Side-chain preferences of a minibinder against a phage-associated protein

The site examined on this phage-associated protein from Pseudomonadota posed a problem of mixed chemistry. Aromatic and aliphatic side chains lay among amides, hydroxyls and basic groups, so a binder had to cover nonpolar surface while leaving the polar groups either solvated or paired. The binder was a helical protein of 76 residues that met the site with its second and third helices. All structures and changes in binding described here were computed, and none was measured.

The target sequence was: MYNTRHVLNTLLQRAFKEGRTDVSPMKAQKLLFYTHGWHLATTGHPAIEHNFDVWQFGPVVPDLYHDLKHFGSGPVSSYVKNPFEDKPFVVNPMKKALYESLDIAWEKYIGIPAVNLSAMTHEVGSPWDVARRQGLSTIPNALIRDYFVRSASR

The starting binder sequence was: PPDRYTDEDDAEFQSLIEQARATDDPREQIDLAAAIGAKFMRVSSRMTEADHERLERDLWDAFNELYEKERRARRR

Computed backbone of the complex, before any changes:
């Protein structure tokens, strides 16, 4: 697994290089969730260090919510930095499994509006739905992995 | 051009958002969130970029309120 902010910055770097203006804080969170899910399915290991919280409108990493909320509903236009680092970082490009998971998430989800991505995470039997029904405040990585493994075998 | 986002579409979104803000029942909040998502899936291709930005701002504000309400409820 990798530093959560480094993975987010890796997603943002691609958005900036493509000149995208449609990656809001909400969309960034969902893209991160899907990157993490495909990484779990393909490697068996989490992409990020944090867990996703069960939020009414889908999975959220609270620390990143706080980092990003000043962008409102507009595009995320700068990188995030860990408090103990002097500058923002991305994940090393030699980490092929992570970049492959990012590629999968980008291909499948980048064209979907943030609210629709959020609605997709509410499906019956989704990791969010199962964790919520169990009364959990966070979504166990095992639930995320099992869901995306099933999606990958289709 | 029949393929545009209308004032009536916007009013329906605002009504759903207001209903979500008004309830303390988590099941109602979830059903309303799903209804907002479903309507957005139906109309998003007819919206201008300005319509998208405005609606996402309104939804972001509503999501923040619901998130904070849920966090307080879990602490109890």

Each step made one or more replacements in the parent, the best binder up to that point, and was judged against it.

The first step changed leucine 66 to tyrosine in the third helix, where the leucine rested on the target's Phe57. Predicted binding was essentially unchanged, and the parent was kept. Tyr66 lay against target Gln56 instead, and the binder's Ala33 also lost touch with Phe57, suggesting that contacts had been exchanged without net gain.

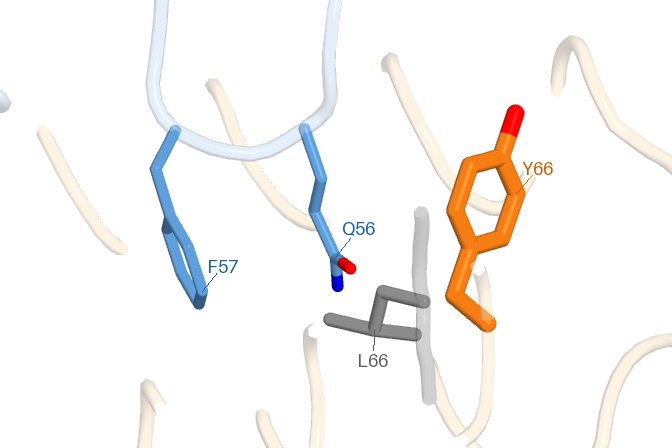
Leucine 66 to tyrosine, with the old side chain in gray, the new one in orange, and target Gln56 and Phe57 in blue. Each close-up shows one of several predicted models, with close polar atoms joined by dashes; the text follows the consensus of the predictions, so the two can differ.

A turn further along, the replacement of tyrosine 67 to tryptophan enlarged a ring that lay against target Trp55 and Tyr65. It was expected to leave affinity about the same and was not retained. The indole kept both partners and reached target His66, but the extra aromatic surface apparently offered little.

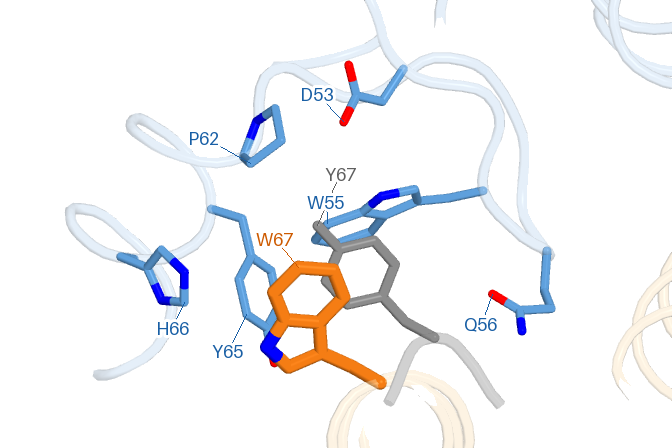
Tyrosine 67 to tryptophan, shown with target residues including Trp55, Tyr65 and His66.

In the second helix, the next step changed isoleucine 30 to phenylalanine. The isoleucine had touched the target's Trp128 and Arg132. This variant was predicted to bind more tightly and became the parent. Phe30 preserved those contacts and extended to target Val54, Trp55 and Gln56, so the ring probably helped by bridging two stretches of the target chain that isoleucine could not span.

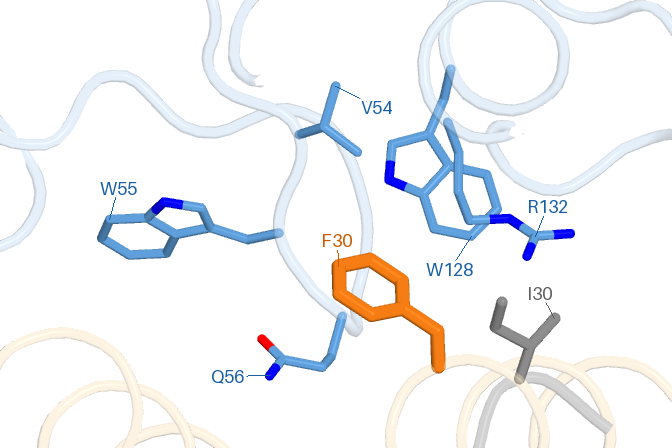
Isoleucine 30 to phenylalanine among target Val54, Trp55, Gln56, Trp128 and Arg132.

The replacement of leucine 59 to isoleucine moved the branch point of a third-helix side chain seated against target Phe57 and Val115. It was predicted to boost binding and was carried forward. Ile59 had the same partners, so its own contacts did not explain the gain. A small adjustment of the fit may have contributed, since the binder's Trp60 now met target Met26 and its Leu66 formed a backbone hydrogen bond with target Gln56, although other contacts were lost.

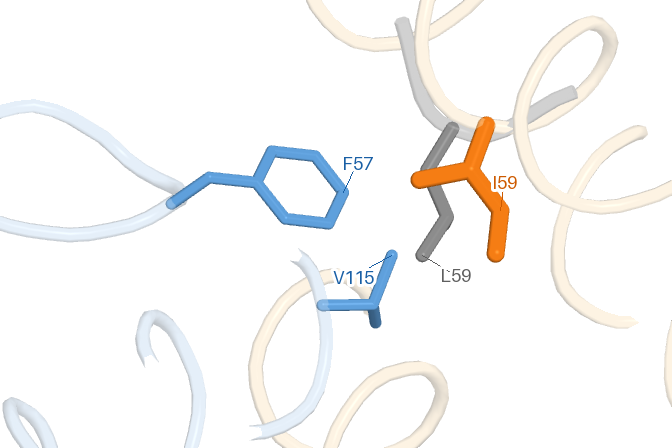
Leucine 59 to isoleucine beside target Phe57 and Val115.

The same contact with target Phe57 and Val115 was then altered by changing isoleucine 59 to tryptophan. The variant was predicted to bind much more weakly, and Ile59 stayed. Trp59 additionally touched target Met26 and Ser118, but the binder lost hydrogen bonds from Leu66 to target Gln56 and from Arg74 to target Ser137. The indole was plausibly too bulky to let the rest of the helix settle.

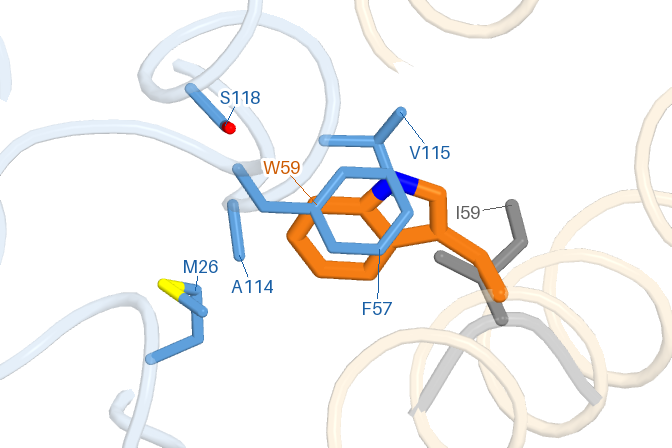
Isoleucine 59 to tryptophan with target Met26, Phe57, Ala114, Val115 and Ser118.

A combined step changed glutamine 29 to arginine, alanine 34 to valine, isoleucine 59 to arginine and glutamate 70 to glycine. In the parent, Gln29 hydrogen-bonded to target Gln56 and Ile59 lay on target Phe57 and Val115, while Ala34 and Glu70 grazed target His122 and Gln56, respectively. The set was expected to reduce affinity sharply and was discarded. No reliable bound arrangement emerged, so new contacts could not be assigned. A charge on a nonpolar patch and a glycine within a helix were both plausible liabilities, but neither was isolated.

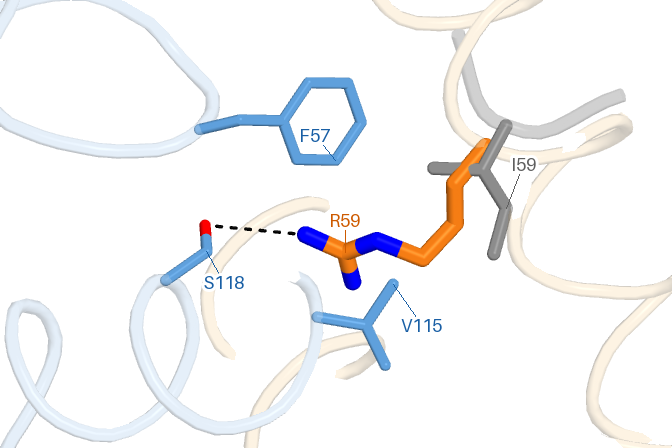
Isoleucine 59 to arginine, shown with target Phe57, Val115 and Ser118.

Changing phenylalanine 30 to valine removed the ring that linked target Val54, Trp55 and Gln56 with Trp128 and Arg132. This was predicted to diminish binding, so Phe30 remained. Valine still met Gln56, Trp128 and Arg132 but fell short of Val54 and Trp55, supporting the inference that reach mattered at this position.

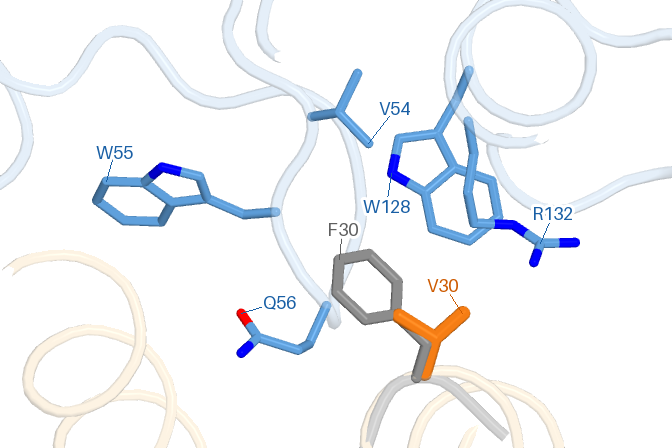
Phenylalanine 30 to valine with target Val54, Trp55, Gln56, Trp128 and Arg132.

The following step converted tryptophan 60 to tyrosine. The indole had covered a broad patch formed by target Pro25, Met26, Tyr65, Lys69, Gly72 and Ser73. The variant was predicted to bind more weakly and was set aside. Tyr60 lost Tyr65 and Lys69, and the binder's Phe63 drew away from target Trp55 and Tyr65. The phenol may have sat poorly in this patch and disturbed the neighbouring packing.

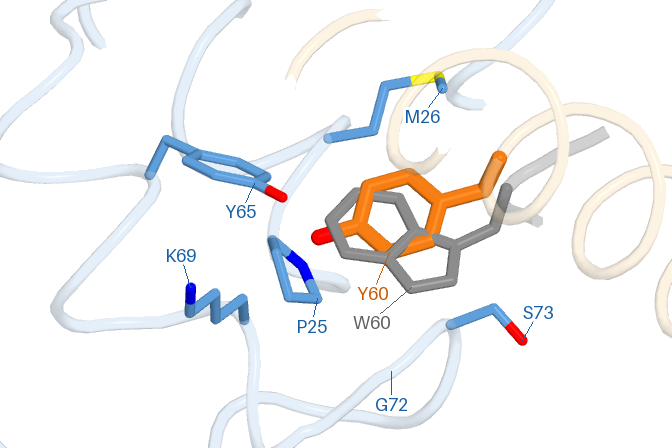
Tryptophan 60 to tyrosine among target Pro25, Met26, Tyr65, Lys69, Gly72 and Ser73.

Another step combined glutamine 29 to valine, methionine 41 to alanine, asparagine 64 to proline and tyrosine 67 to valine. Gln29 and Asn64 had hydrogen-bonded to target Gln56 and Tyr65, respectively, and Met41 had touched target Asn116 and Ala119. Tyr67 had lain against target Trp55, Tyr65 and His66, with a hydrogen bond to the histidine. Together the replacements were predicted to diminish binding greatly, and the parent stood. Those hydrogen bonds disappeared, Ala41 made no lasting contact, and Val67 kept only Trp55. Proline could have distorted the third helix, though the loss could not be assigned to any one replacement.

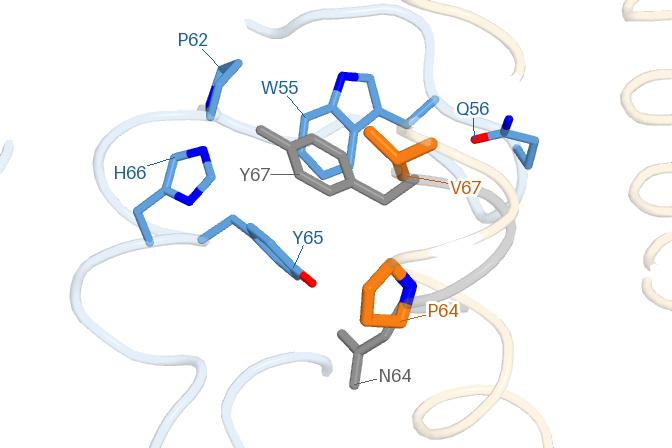
Tyrosine 67 to valine and asparagine 64 to proline, near target Trp55, Tyr65 and His66.

The single replacement of tyrosine 67 to proline again removed the ring from target Trp55, Tyr65 and His66. It was expected to reduce affinity and was not kept. Pro67 had no persistent partner, and the binder's Phe63 lost target Met26 and Trp55. Because proline lacks the amide hydrogen needed for regular helical bonding, a local disturbance of the backbone was a likely cause.

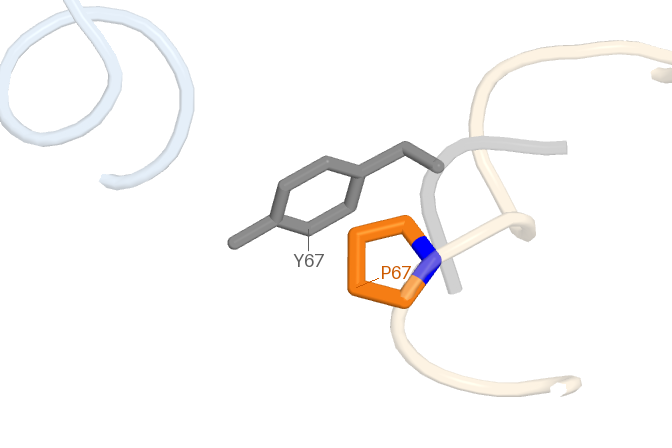
Tyrosine 67 to proline, with the old binder superimposed on the new pose and no target residue near enough to draw.

Next, tyrosine 67 to valine was made alone, at the same contact with target Trp55, Tyr65 and His66. The resulting binder was predicted to bind more tightly and became the parent. Val67 touched Trp55 and Tyr65 while giving up His66. A compact nonpolar group evidently sufficed, although the contacts did not show why it was preferred. The earlier combined loss therefore probably arose from the replacements that accompanied it.

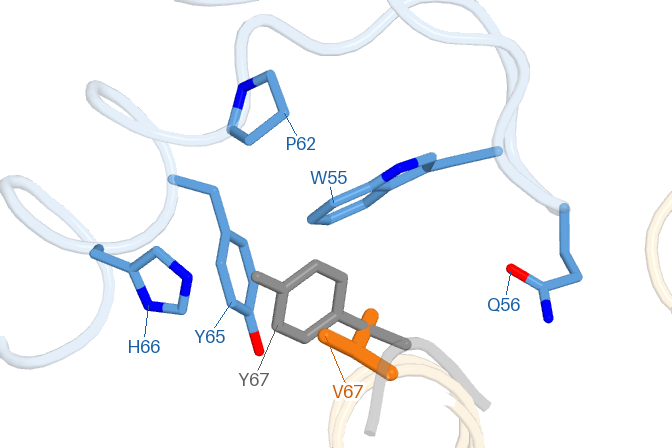
Tyrosine 67 to valine with target Trp55, Gln56, Pro62, Tyr65 and His66.

In the second helix, phenylalanine 40 to valine shortened a side chain that rested on target Val115 and Asn116. The replacement was expected to enhance affinity and was adopted. Val40 kept both partners and added target Ala119, while the binder's Leu55 reached Val115 and its Glu56 hydrogen-bonded to target Ser24. Removing the ring may have let both helices approach more closely.

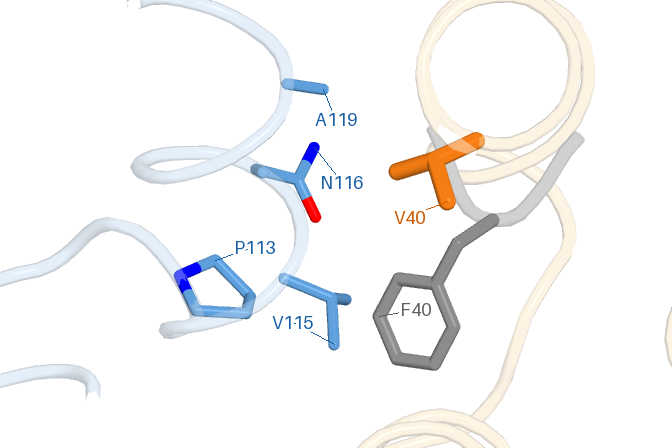
Phenylalanine 40 to valine beside target Pro113, Val115, Asn116 and Ala119.

The replacement of glycine 37 to alanine added a methyl group where the binder only skimmed target Ala119 and His122. No appreciable change in binding was predicted, and glycine was retained. Ala37 made fuller contact with both residues, which suggested that there was room for a methyl group but little need for one.

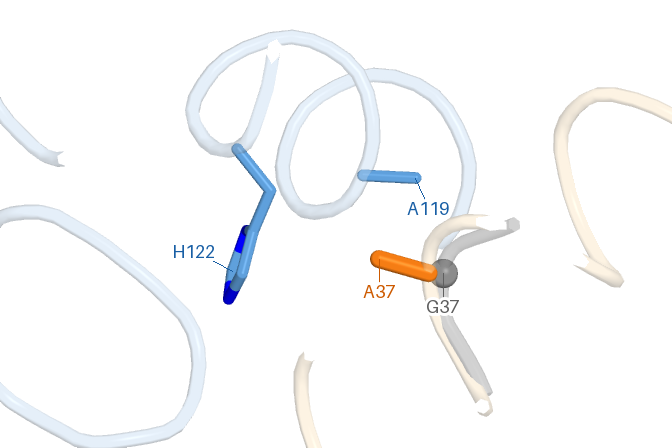
Glycine 37 to alanine next to target Ala119 and His122.

The next step changed arginine 71 to leucine. The arginine had lain against target His66 and hydrogen-bonded to it, but also sat near the like charge of target Lys69. Expected affinity stayed about level, leaving the parent in place. Leu71 scarcely reached His66, so any relief of repulsion may have been offset by the lost interaction.

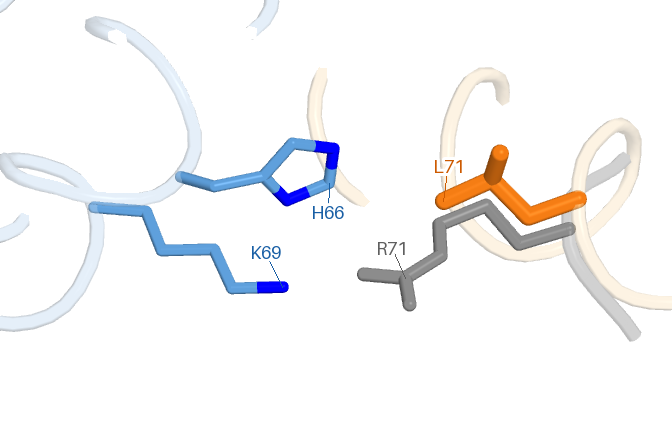
Arginine 71 to leucine with target His66 and Lys69.

Glutamine 29 to alanine, methionine 41 to tryptophan, asparagine 64 to aspartate and arginine 71 to histidine were then introduced together. Gln29, Asn64 and Arg71 had hydrogen-bonded to target Gln56, Tyr65 and His66, respectively, and Met41 had rested on target Ala119 and Met120. The variant was predicted to bind more weakly and was dropped. Asp64 preserved its hydrogen bond and Trp41 extended to target Glu123, but Ala29 only brushed Gln56 and His71 had no stable contact. The lost hydrogen bonds offered one explanation, although the individual effects were not separable.

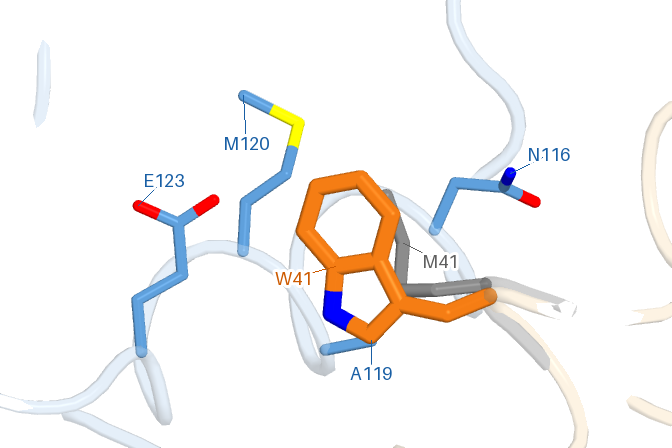
Methionine 41 to tryptophan among target Asn116, Ala119, Met120 and Glu123.

A further combination comprised arginine 27 to aspartate, alanine 34 to methionine, isoleucine 59 to leucine and phenylalanine 63 to leucine. Arg27 had no regular partner, and Ala34 grazed target His122. Ile59 lay on target Phe57 and Val115, and Phe63 on target Trp55, Phe57 and Tyr65. This set was predicted to boost binding, and all four replacements entered the parent. Met34 spread across target His122, Trp128 and Arg132, whereas Asp27 stayed out of contact, Leu59 kept the same partners and Leu63 retained Trp55 and Phe57. The methionine's added packing was a plausible contributor, but no replacement could be credited alone.

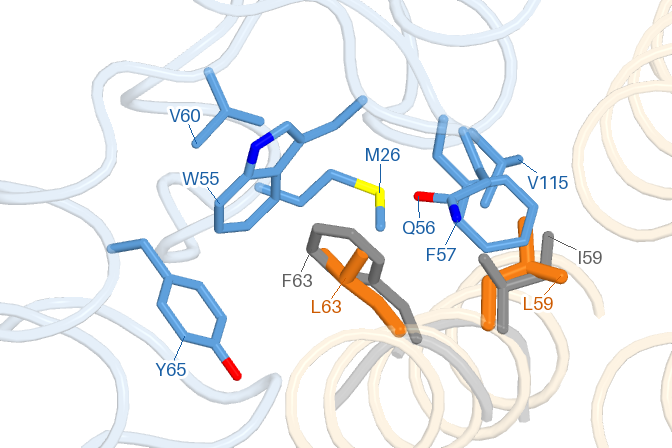
Phenylalanine 63 to leucine and isoleucine 59 to leucine, with target residues including Trp55, Phe57, Tyr65 and Val115.

Changing methionine 34 to glutamate placed a charge where the thioether side chain had met target His122, Trp128 and Arg132. The variant was predicted to bind about as tightly as the parent, which was kept. Glu34 still touched Trp128 and formed salt bridges with target Arg132 and Arg133, but lay near target Asp129. Charge pairing seemed to balance the reduced packing and the nearby repulsion.

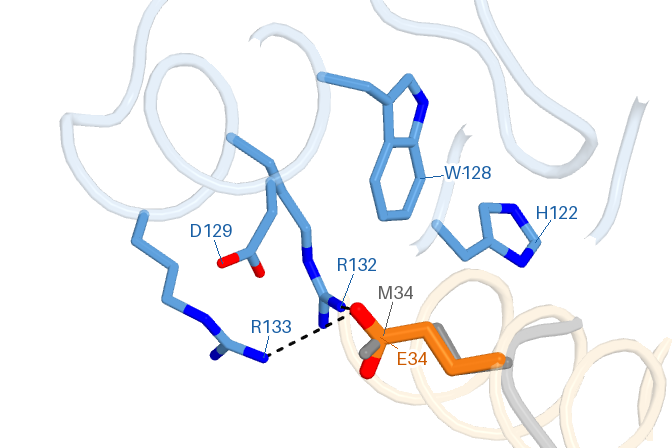
Methionine 34 to glutamate with target His122, Trp128, Asp129, Arg132 and Arg133.

The replacement of arginine 57 to tyrosine concerned a third-helix residue in marginal contact with target Ser73. It was expected to have little effect on affinity and was not carried forward. Tyr57 was just as loosely engaged with Ser73, consistent with a side chain at the rim of the interface.

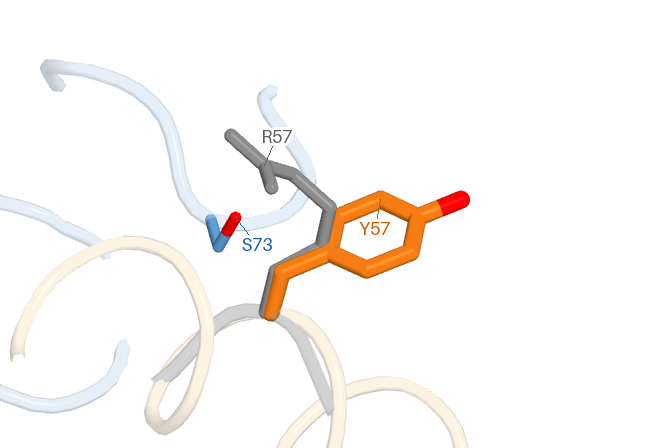
Arginine 57 to tyrosine beside target Ser73.

Tryptophan 60 to phenylalanine replaced an indole that, in this parent, touched target Pro25, Tyr65, Lys69, Gly72 and Ser73 and hydrogen-bonded to the Gly72 backbone. Predicted binding was much the same, and Trp60 remained. Phe60 lost Ser73 and the hydrogen bond but kept the other contacts, including those with Tyr65 and Lys69 that tyrosine had given up. This pointed to tyrosine's hydroxyl, more than its size, as the earlier difficulty, although the two replacements were made in different parents.

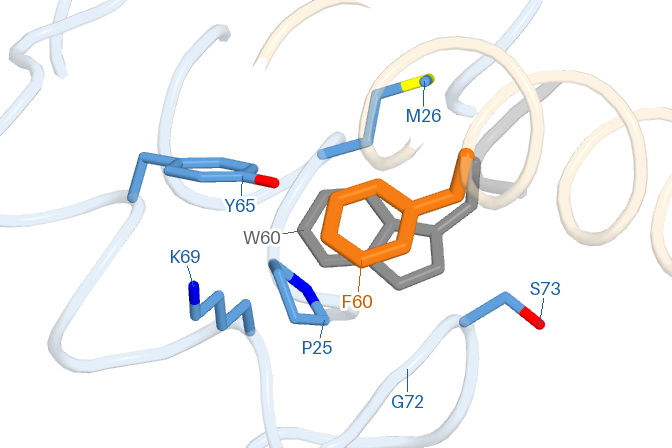
Tryptophan 60 to phenylalanine among target Pro25, Met26, Tyr65, Lys69, Gly72 and Ser73.

The best design overall carried Asp27, Phe30, Met34, Val40, Leu63 and Val67, with position 59 returned to its starting leucine. It was predicted to bind far more tightly than the starting binder, and its interface was modelled with confidence.

Its sequence was: PPDRYTDEDDAEFQSLIEQARATDDPDEQFDLAMAIGAKVMRVSSRMTEADHERLERDLWDALNELVEKERRARRR

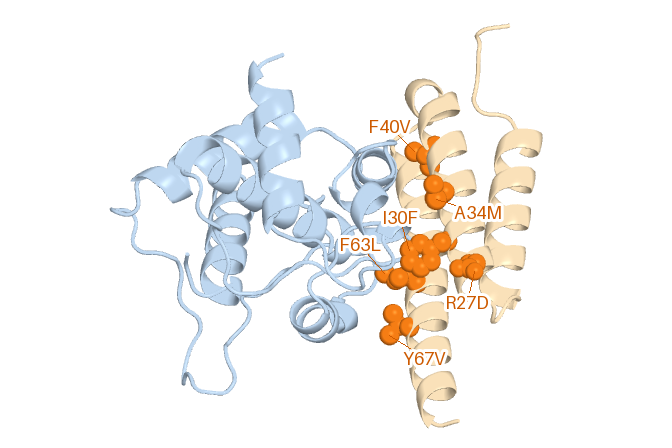
The whole final complex, with the target in pale blue, the binder in pale orange and the side chains that differ from the start as orange spheres.

Taken together, the predictions favored a binder with aromatic side chains at positions 30 and 60 and compact nonpolar ones over much of the remaining contact face. Position 30 did best with phenylalanine, which reached from target Val54 and Trp55 to Trp128 and Arg132. Position 60 accepted tryptophan or phenylalanine against target Pro25, Tyr65 and Lys69. Valine was preferred to the original ring at position 40, facing target Val115 and Ala119, and at position 67, facing target Trp55 and Tyr65. Around target Phe57, medium aliphatic residues suited positions 59 and 63, with isoleucine ahead of leucine in the only direct comparison at 59 and Leu63 assessed only in combination.

At binder position 34, methionine and glutamate served about equally beside target Trp128 and Arg132. The best model also held hydrogen bonds from the binder's Gln29, Ser44, Glu56 and Asn64 to the target's Gln56, Asn116, Ser24 and Tyr65, respectively, although none of these binder residues was replaced alone. The single replacements at positions 37, 57, 66 and 71 made little difference. The predictions disfavored tryptophan at 59, tyrosine at 60, a short side chain at 30 and proline at 67 in the third helix, as well as the combinations that put a charge at 59 or removed several hydrogen bonds at once.